Mutating a minibinder against an actinomycete polyketide cyclase / dehydrase and lipid transport protein

The residue that stands out in this site is an arginine, a positive charge at one end of a largely hydrophobic helical stretch of the target. The target is an Actinomycetes protein of the polyketide cyclase / dehydrase and lipid transport family, possibly a single domain of it, and the binder is a helical minibinder of 91 residues. All structures here are models, and every verdict on binding is a prediction drawn from them, with nothing measured.

Target: MQDVEVRRHVAAPVERVWELATDLEGAPRVVSGIESVEVLTPGPFAVGTRWRETRRIFGRSATEEMTVTAVEPHRSYTTEASGPGVRYVSGFAFAPSAGGGTDVTASFGAEPTTTVARVLGALTAPLGRRAIAKALAQDVADIATAAERG

Starting binder: GDDDEEEEEEVIATLEILFAILEAFAGEDSEEAKEVVVYILNYLFIALEEFKDNPEVRRLARKHLDLIKKNGGPPFPDENIERAFRNMLAI

That arginine is R130, and it forms salt bridges with E7 on the binder's first helix and E50 on its second. Both helices lie against the target's helical stretch from V116 to A131, while the second also reaches F58, R60, P84 and T114. Mutations always refer to the binder. Each step is made on the working design, meaning the best so far, and compared with it.

The first step is E7K/F45Y, and for binding to the target it is predicted to be about neutral. K7 trades the salt bridge for a like charge beside the target's R130, though it still leans against that side chain. Y45 keeps the target's F58 and touches G59 instead of R60. The binder's E35 gains a hydrogen bond to the target backbone at G85, and its N42 reaches F58. Either the salt bridge is worth little or the other changes offset its loss. The working design stays as it was.

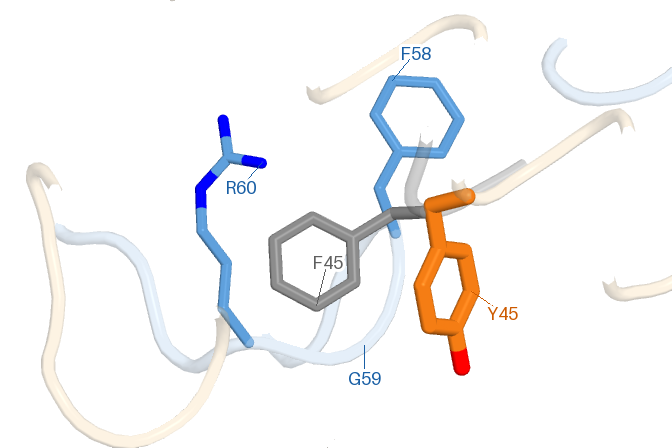
F45Y beside target F58, G59 and R60, with the old side chain in gray, the new one in orange and target residues in blue. The close-ups each come from a single predicted structure, whose polar contacts are dashed; some don't hold up in repeat predictions, and the text doesn't count them.

Next, L18I appears to impair predicted binding. L18, on the first helix, only grazes the target's L120, L123 and T124, yet the isoleucine variant has no reliable placement on the target. Such light contacts explain little. Perhaps leucine's shape helps seat the binder's helices, and branching nearer the backbone disturbs that. L18 stays.

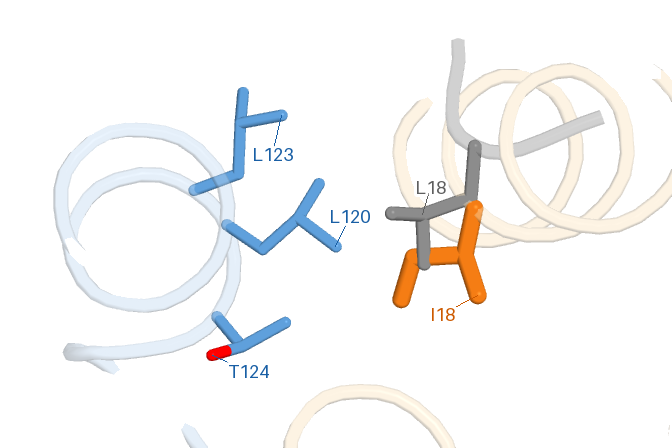
L18I, laid onto the earlier design's pose, with target L120, L123 and T124.

The F45M/N80D change seems to help in the prediction. F45 lay against the target's F58 and R60, whereas the more flexible methionine touches only F58. N80, on the fourth helix, had no lasting contact, and D80 brings a negative charge just within reach of R60. The binder's N42 loses its hydrogen bond to R60. A better fit at F58 or a more complementary charge could explain the gain, but the two cannot be separated. Both mutations enter the working design.

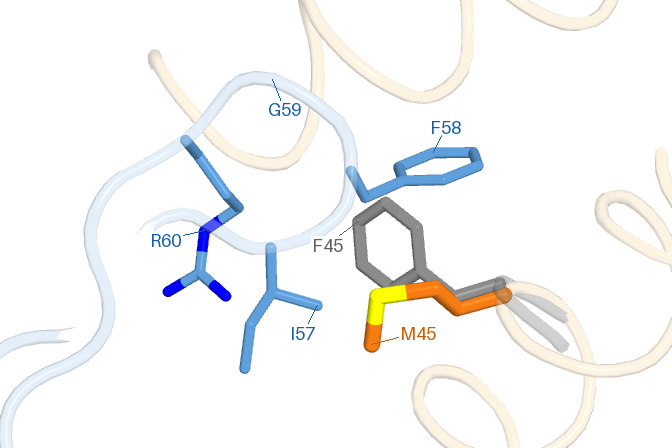
F45M with target I57, F58, G59 and R60.

With Y39H/F51W, the binder is predicted to hold the target far less firmly. Y39, on the second helix, covered the target's A117, L120 and G121, where small side chains leave room for a broad ring. F51 only brushed L127 and R130. The variant yields no trustworthy complex. Histidine may cover the patch poorly, or tryptophan may be too bulky, and neither is kept.

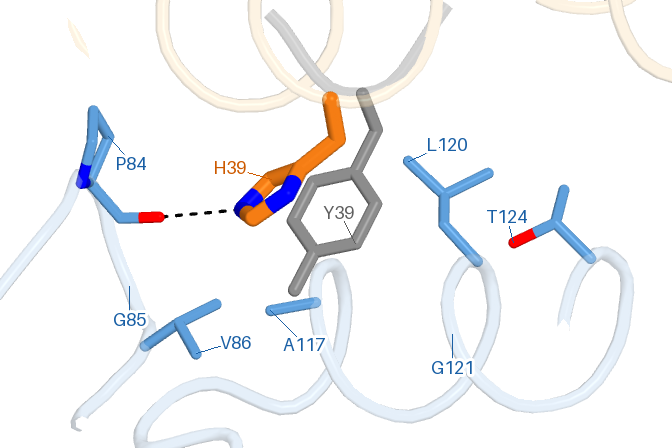
Y39H with the surrounding target residues, including A117, L120 and G121.

Predicted binding after E35N is much weaker. E35, on the second helix, rested against the target's P84, T114 and V116 and made hydrogen bonds to T114 and the backbone of G85. With asparagine, the model cannot place the binder convincingly. The shorter, uncharged side chain probably cannot span those partners, so E35 stays.

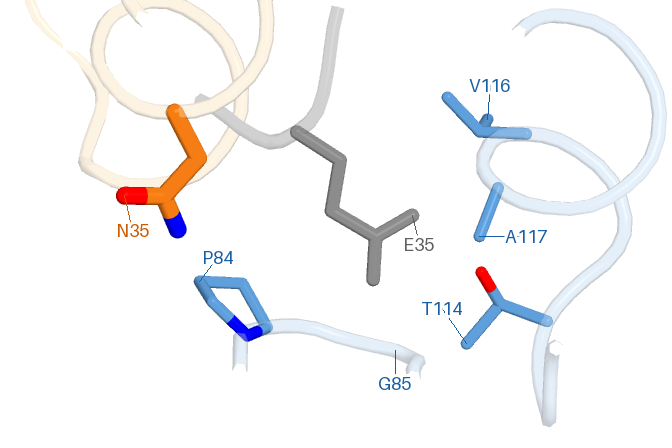
E35N with target P84, G85, T114, V116 and A117.

For binding to the target, L18Q/A47M is predicted to be strongly detrimental. Both original residues make only glancing contact, L18 around the target's L120 and L123, and A47 with L127. No dependable binding arrangement emerges. Glutamine puts a polar group in hydrophobic surroundings, and methionine needs much more room than alanine, so either could be responsible. The pair is dropped.

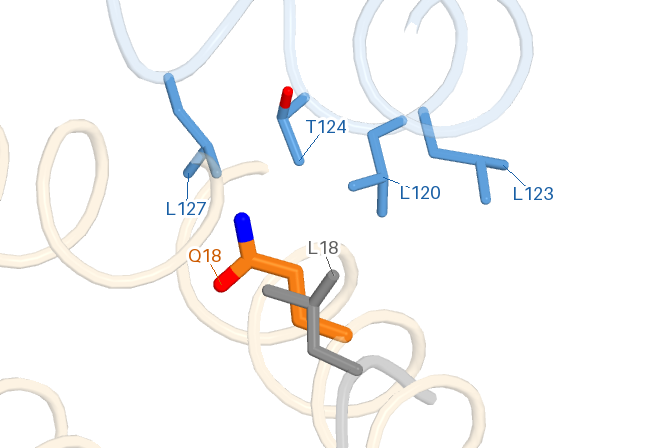
L18Q with target L120, L123, T124 and L127.

E7M appears to improve predicted binding greatly. The glutamate touched only the target's R130, with which it formed a salt bridge. Methionine lies across P126, L127 and the R130 side chain, and the binder's D4 picks up a salt bridge to R130. The binder's V11 also reaches L127 and its V36 reaches V116, while contacts from V38 to the target's P84 and from I46 to its A131 disappear.

The likely lesson is that position 7 faces a mostly nonpolar surface, including the arginine's hydrocarbon stem, and a neighboring acid can pair with the charge. That also fits the earlier tolerance of lysine, which has a long stem of its own. M7 joins the working design.

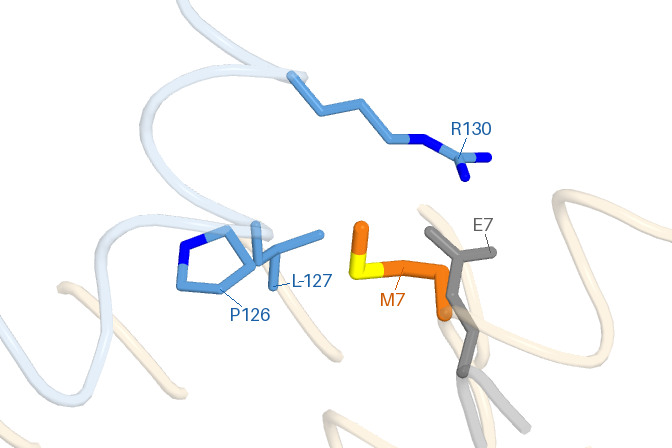
E7M with target P126, L127 and R130.

The V36S/F51I change seems to hurt predicted binding badly. V36, on the second helix, sat against the target's V116 and L120, a natural place for a small hydrophobic residue. Serine is smaller and polar, and isoleucine removes the ring at the edge of the site near L127. The docked position becomes uncertain, and the blame cannot be divided. Neither is carried forward.

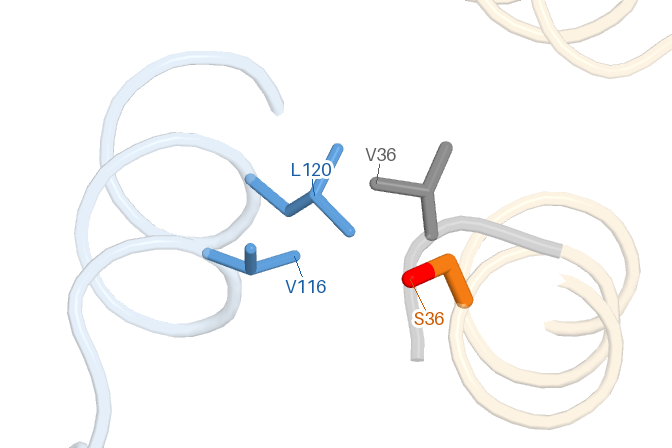
V36S with target V116 and L120.

With K34Q/I46L, the binder is predicted to hold the target more firmly. Position 34 has no consistent target contact before or after, and position 46 meets the target's L127 either way, so the contacts do not explain the gain. Leucine generally suits a helix better than isoleucine, which may matter, but the mutations are only seen together. The working design takes both.

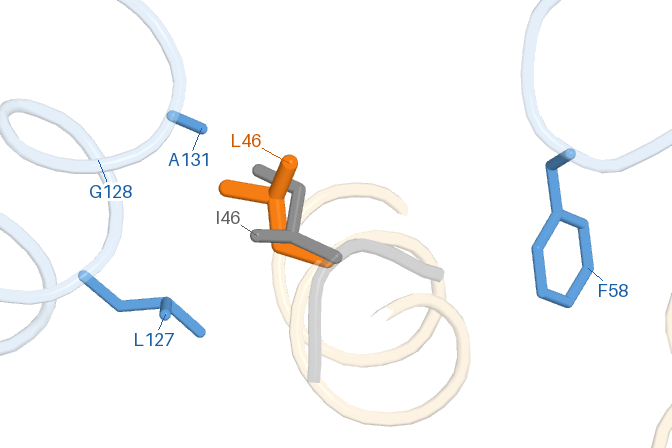
I46L with target F58, L127, G128 and A131.

Predicted binding after D4E/F51L is much weaker. E4 keeps the charge but loses the salt bridge to the target's R130, and L51 loses the faint contact with L127 and R130. The binder's L46 gains the target's F58 and A131, but its E32 leaves V116, its L48 leaves F58, and its E49 loses a hydrogen bond to the F58 backbone. Changes so widely spread suggest that two conservative swaps have shifted the whole binder. D4 and F51 stay.

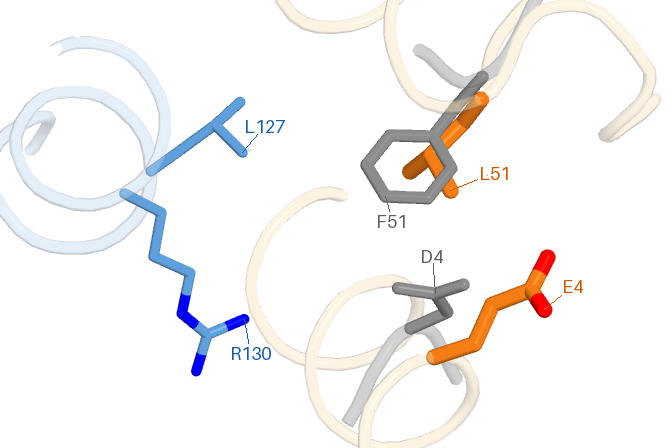
D4E/F51L with target L127 and R130.

For binding to the target, D4N/T14W is predicted to be very detrimental. Asparagine removes the charge that paired with the target's R130, and tryptophan puts a large ring where T14, on the first helix, just skimmed L123. The model finds no credible complex. Lost attraction and crowding are both plausible causes, and the working design is unchanged.

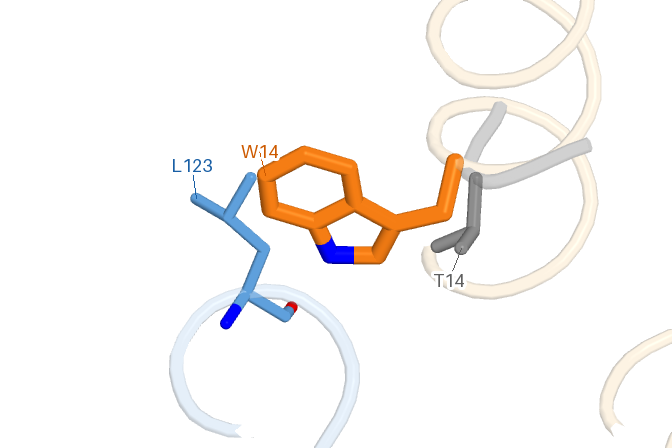
T14W with target L123.

M7L appears to impair predicted binding. Leucine touches the same target residues, P126, L127 and R130. The binder's E50 even gains contact with L127 and a salt bridge to the target's K134, although the binder's I21 comes away from L120. Hydrophobicity alone does not seem sufficient here, and methionine's unbranched, flexible chain may follow the surface better. M7 stays.

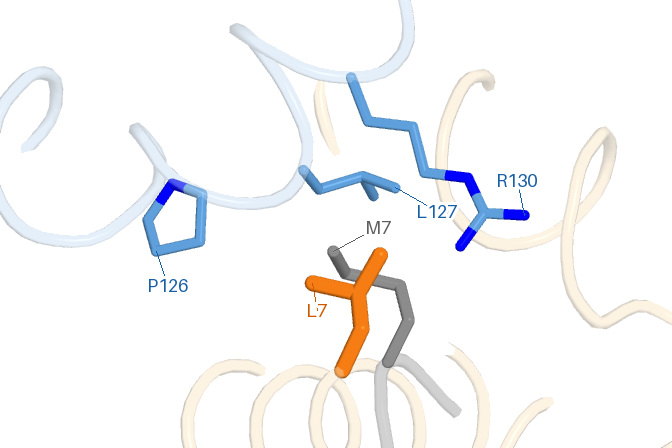
M7L with target P126, L127 and R130.

The L18Y change seems to hurt a great deal in the prediction. Where leucine hardly made contact, tyrosine presses against the target's L120 and L123 and forms hydrogen bonds to T124 and the L120 backbone. The binder's E50 gains the K134 salt bridge, while its E49 loses the hydrogen bond to the F58 backbone. The new contacts do not account for the result. As with isoleucine, the cause may be a shape that unsettles the helices, so L18 is retained.

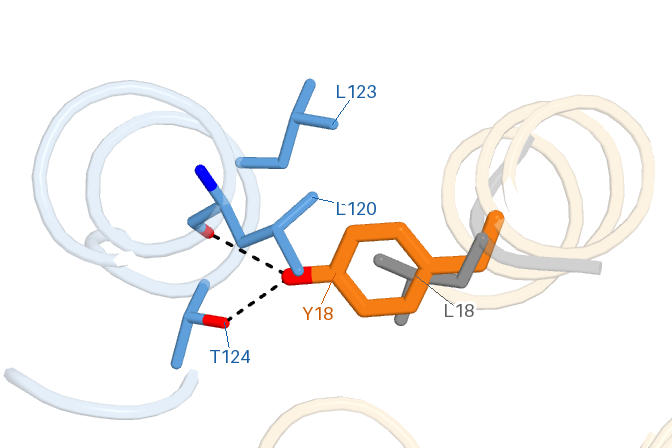
L18Y with target L120, L123 and T124.

With E10F/A47F, the binder is expected to hold the target far less firmly. E10 lightly touched the target's P126, and A47 did the same with L127. With two added rings, no reliable pose is found. Both variants that enlarge A47 fare badly, which suggests limited room, though each includes another mutation. This pair is discarded.

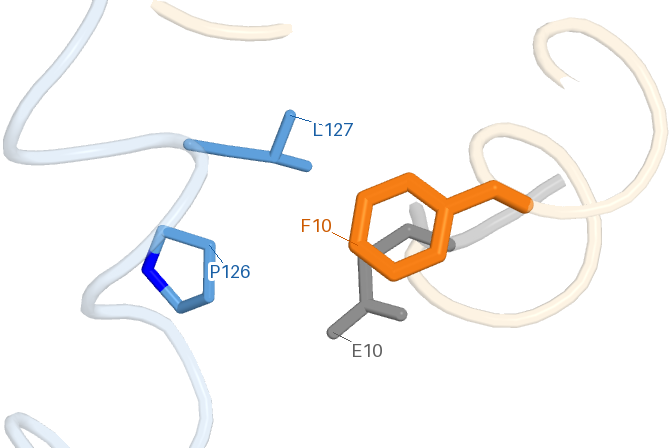
E10F with target P126 and L127.

Predicted binding after E50I is much weaker. E50 lay along the target's R130 and formed a salt bridge with it, while isoleucine only brushes L127. Unlike methionine at position 7, this hydrophobic replacement gives up the arginine and gets little in return, which probably explains the loss. E50 stays.

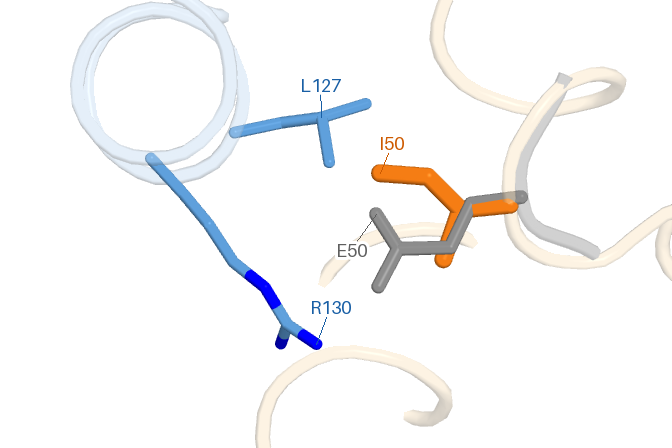
E50I with target L127 and R130.

For binding to the target, Y39N/Y43F is predicted to be detrimental. N39 keeps the target's L120 but no longer covers A117 and G121. F43 meets T124 and L127 just as tyrosine did. The contacts point toward lost coverage at position 39, consistent with the histidine variant, but a role for the Y43 hydroxyl cannot be excluded. Both tyrosines stay.

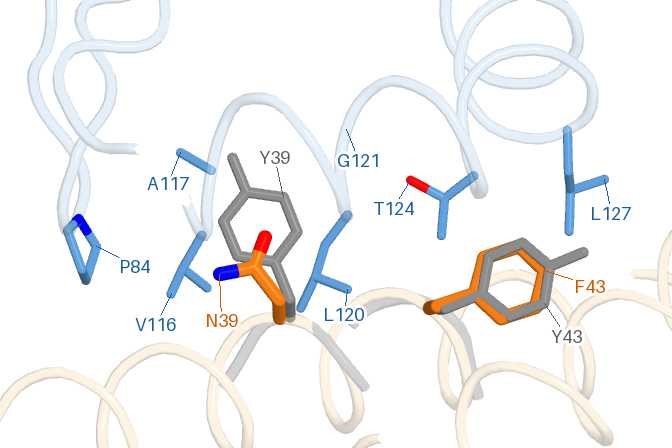
Y39N/Y43F with nearby target residues, including A117, L120, G121, T124 and L127.

The best design overall carries E7M/K34Q/F45M/I46L/N80D. It is predicted to bind far better than the start, and its interface is modeled with confidence.

Final binder: GDDDEEMEEEVIATLEILFAILEAFAGEDSEEAQEVVVYILNYLMLALEEFKDNPEVRRLARKHLDLIKKNGGPPFPDEDIERAFRNMLAI

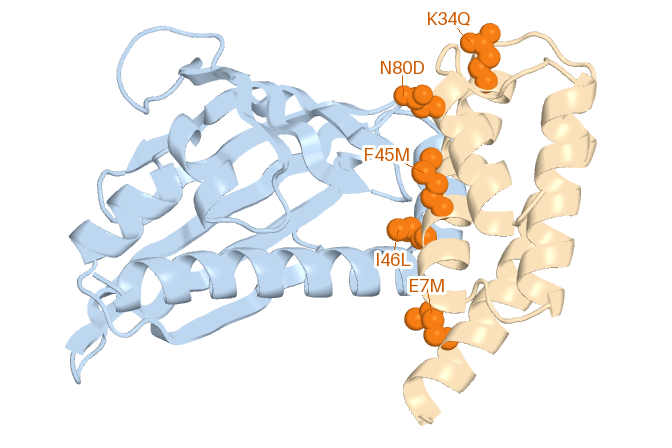
The whole final complex, with the target in pale blue, the binder in pale orange and side chains that differ from the start as orange spheres.

Around the target's R130, the predictions favor a flexible hydrophobic side chain flanked by acids: the binder's M7 covers P126, L127 and the arginine, while D4 and E50 pair with the charge. Along the target's helical stretch, they favor nonpolar cover from the binder's V11, I17, I21, V36 and L46, with broad rings at Y39 and Y43. The binder's E35 seems to need glutamate's reach and charge beside the target's T114. In the final model, the target's F58 is surrounded by the binder's M45, L48, A84, F85 and M88, with E49 bonding to its backbone, and the target's R60 meets the binder's D78 and I81.

On the binder, the predictions argue against leucine in place of M7, asparagine at 35, isoleucine at 50, and isoleucine or tyrosine in place of L18, even though L18 makes little contact. With less certainty, because these mutations come in pairs, they also disfavor smaller polar residues at 36 and 39, added bulk at 10, 14 and 47, and replacing D4 or F51.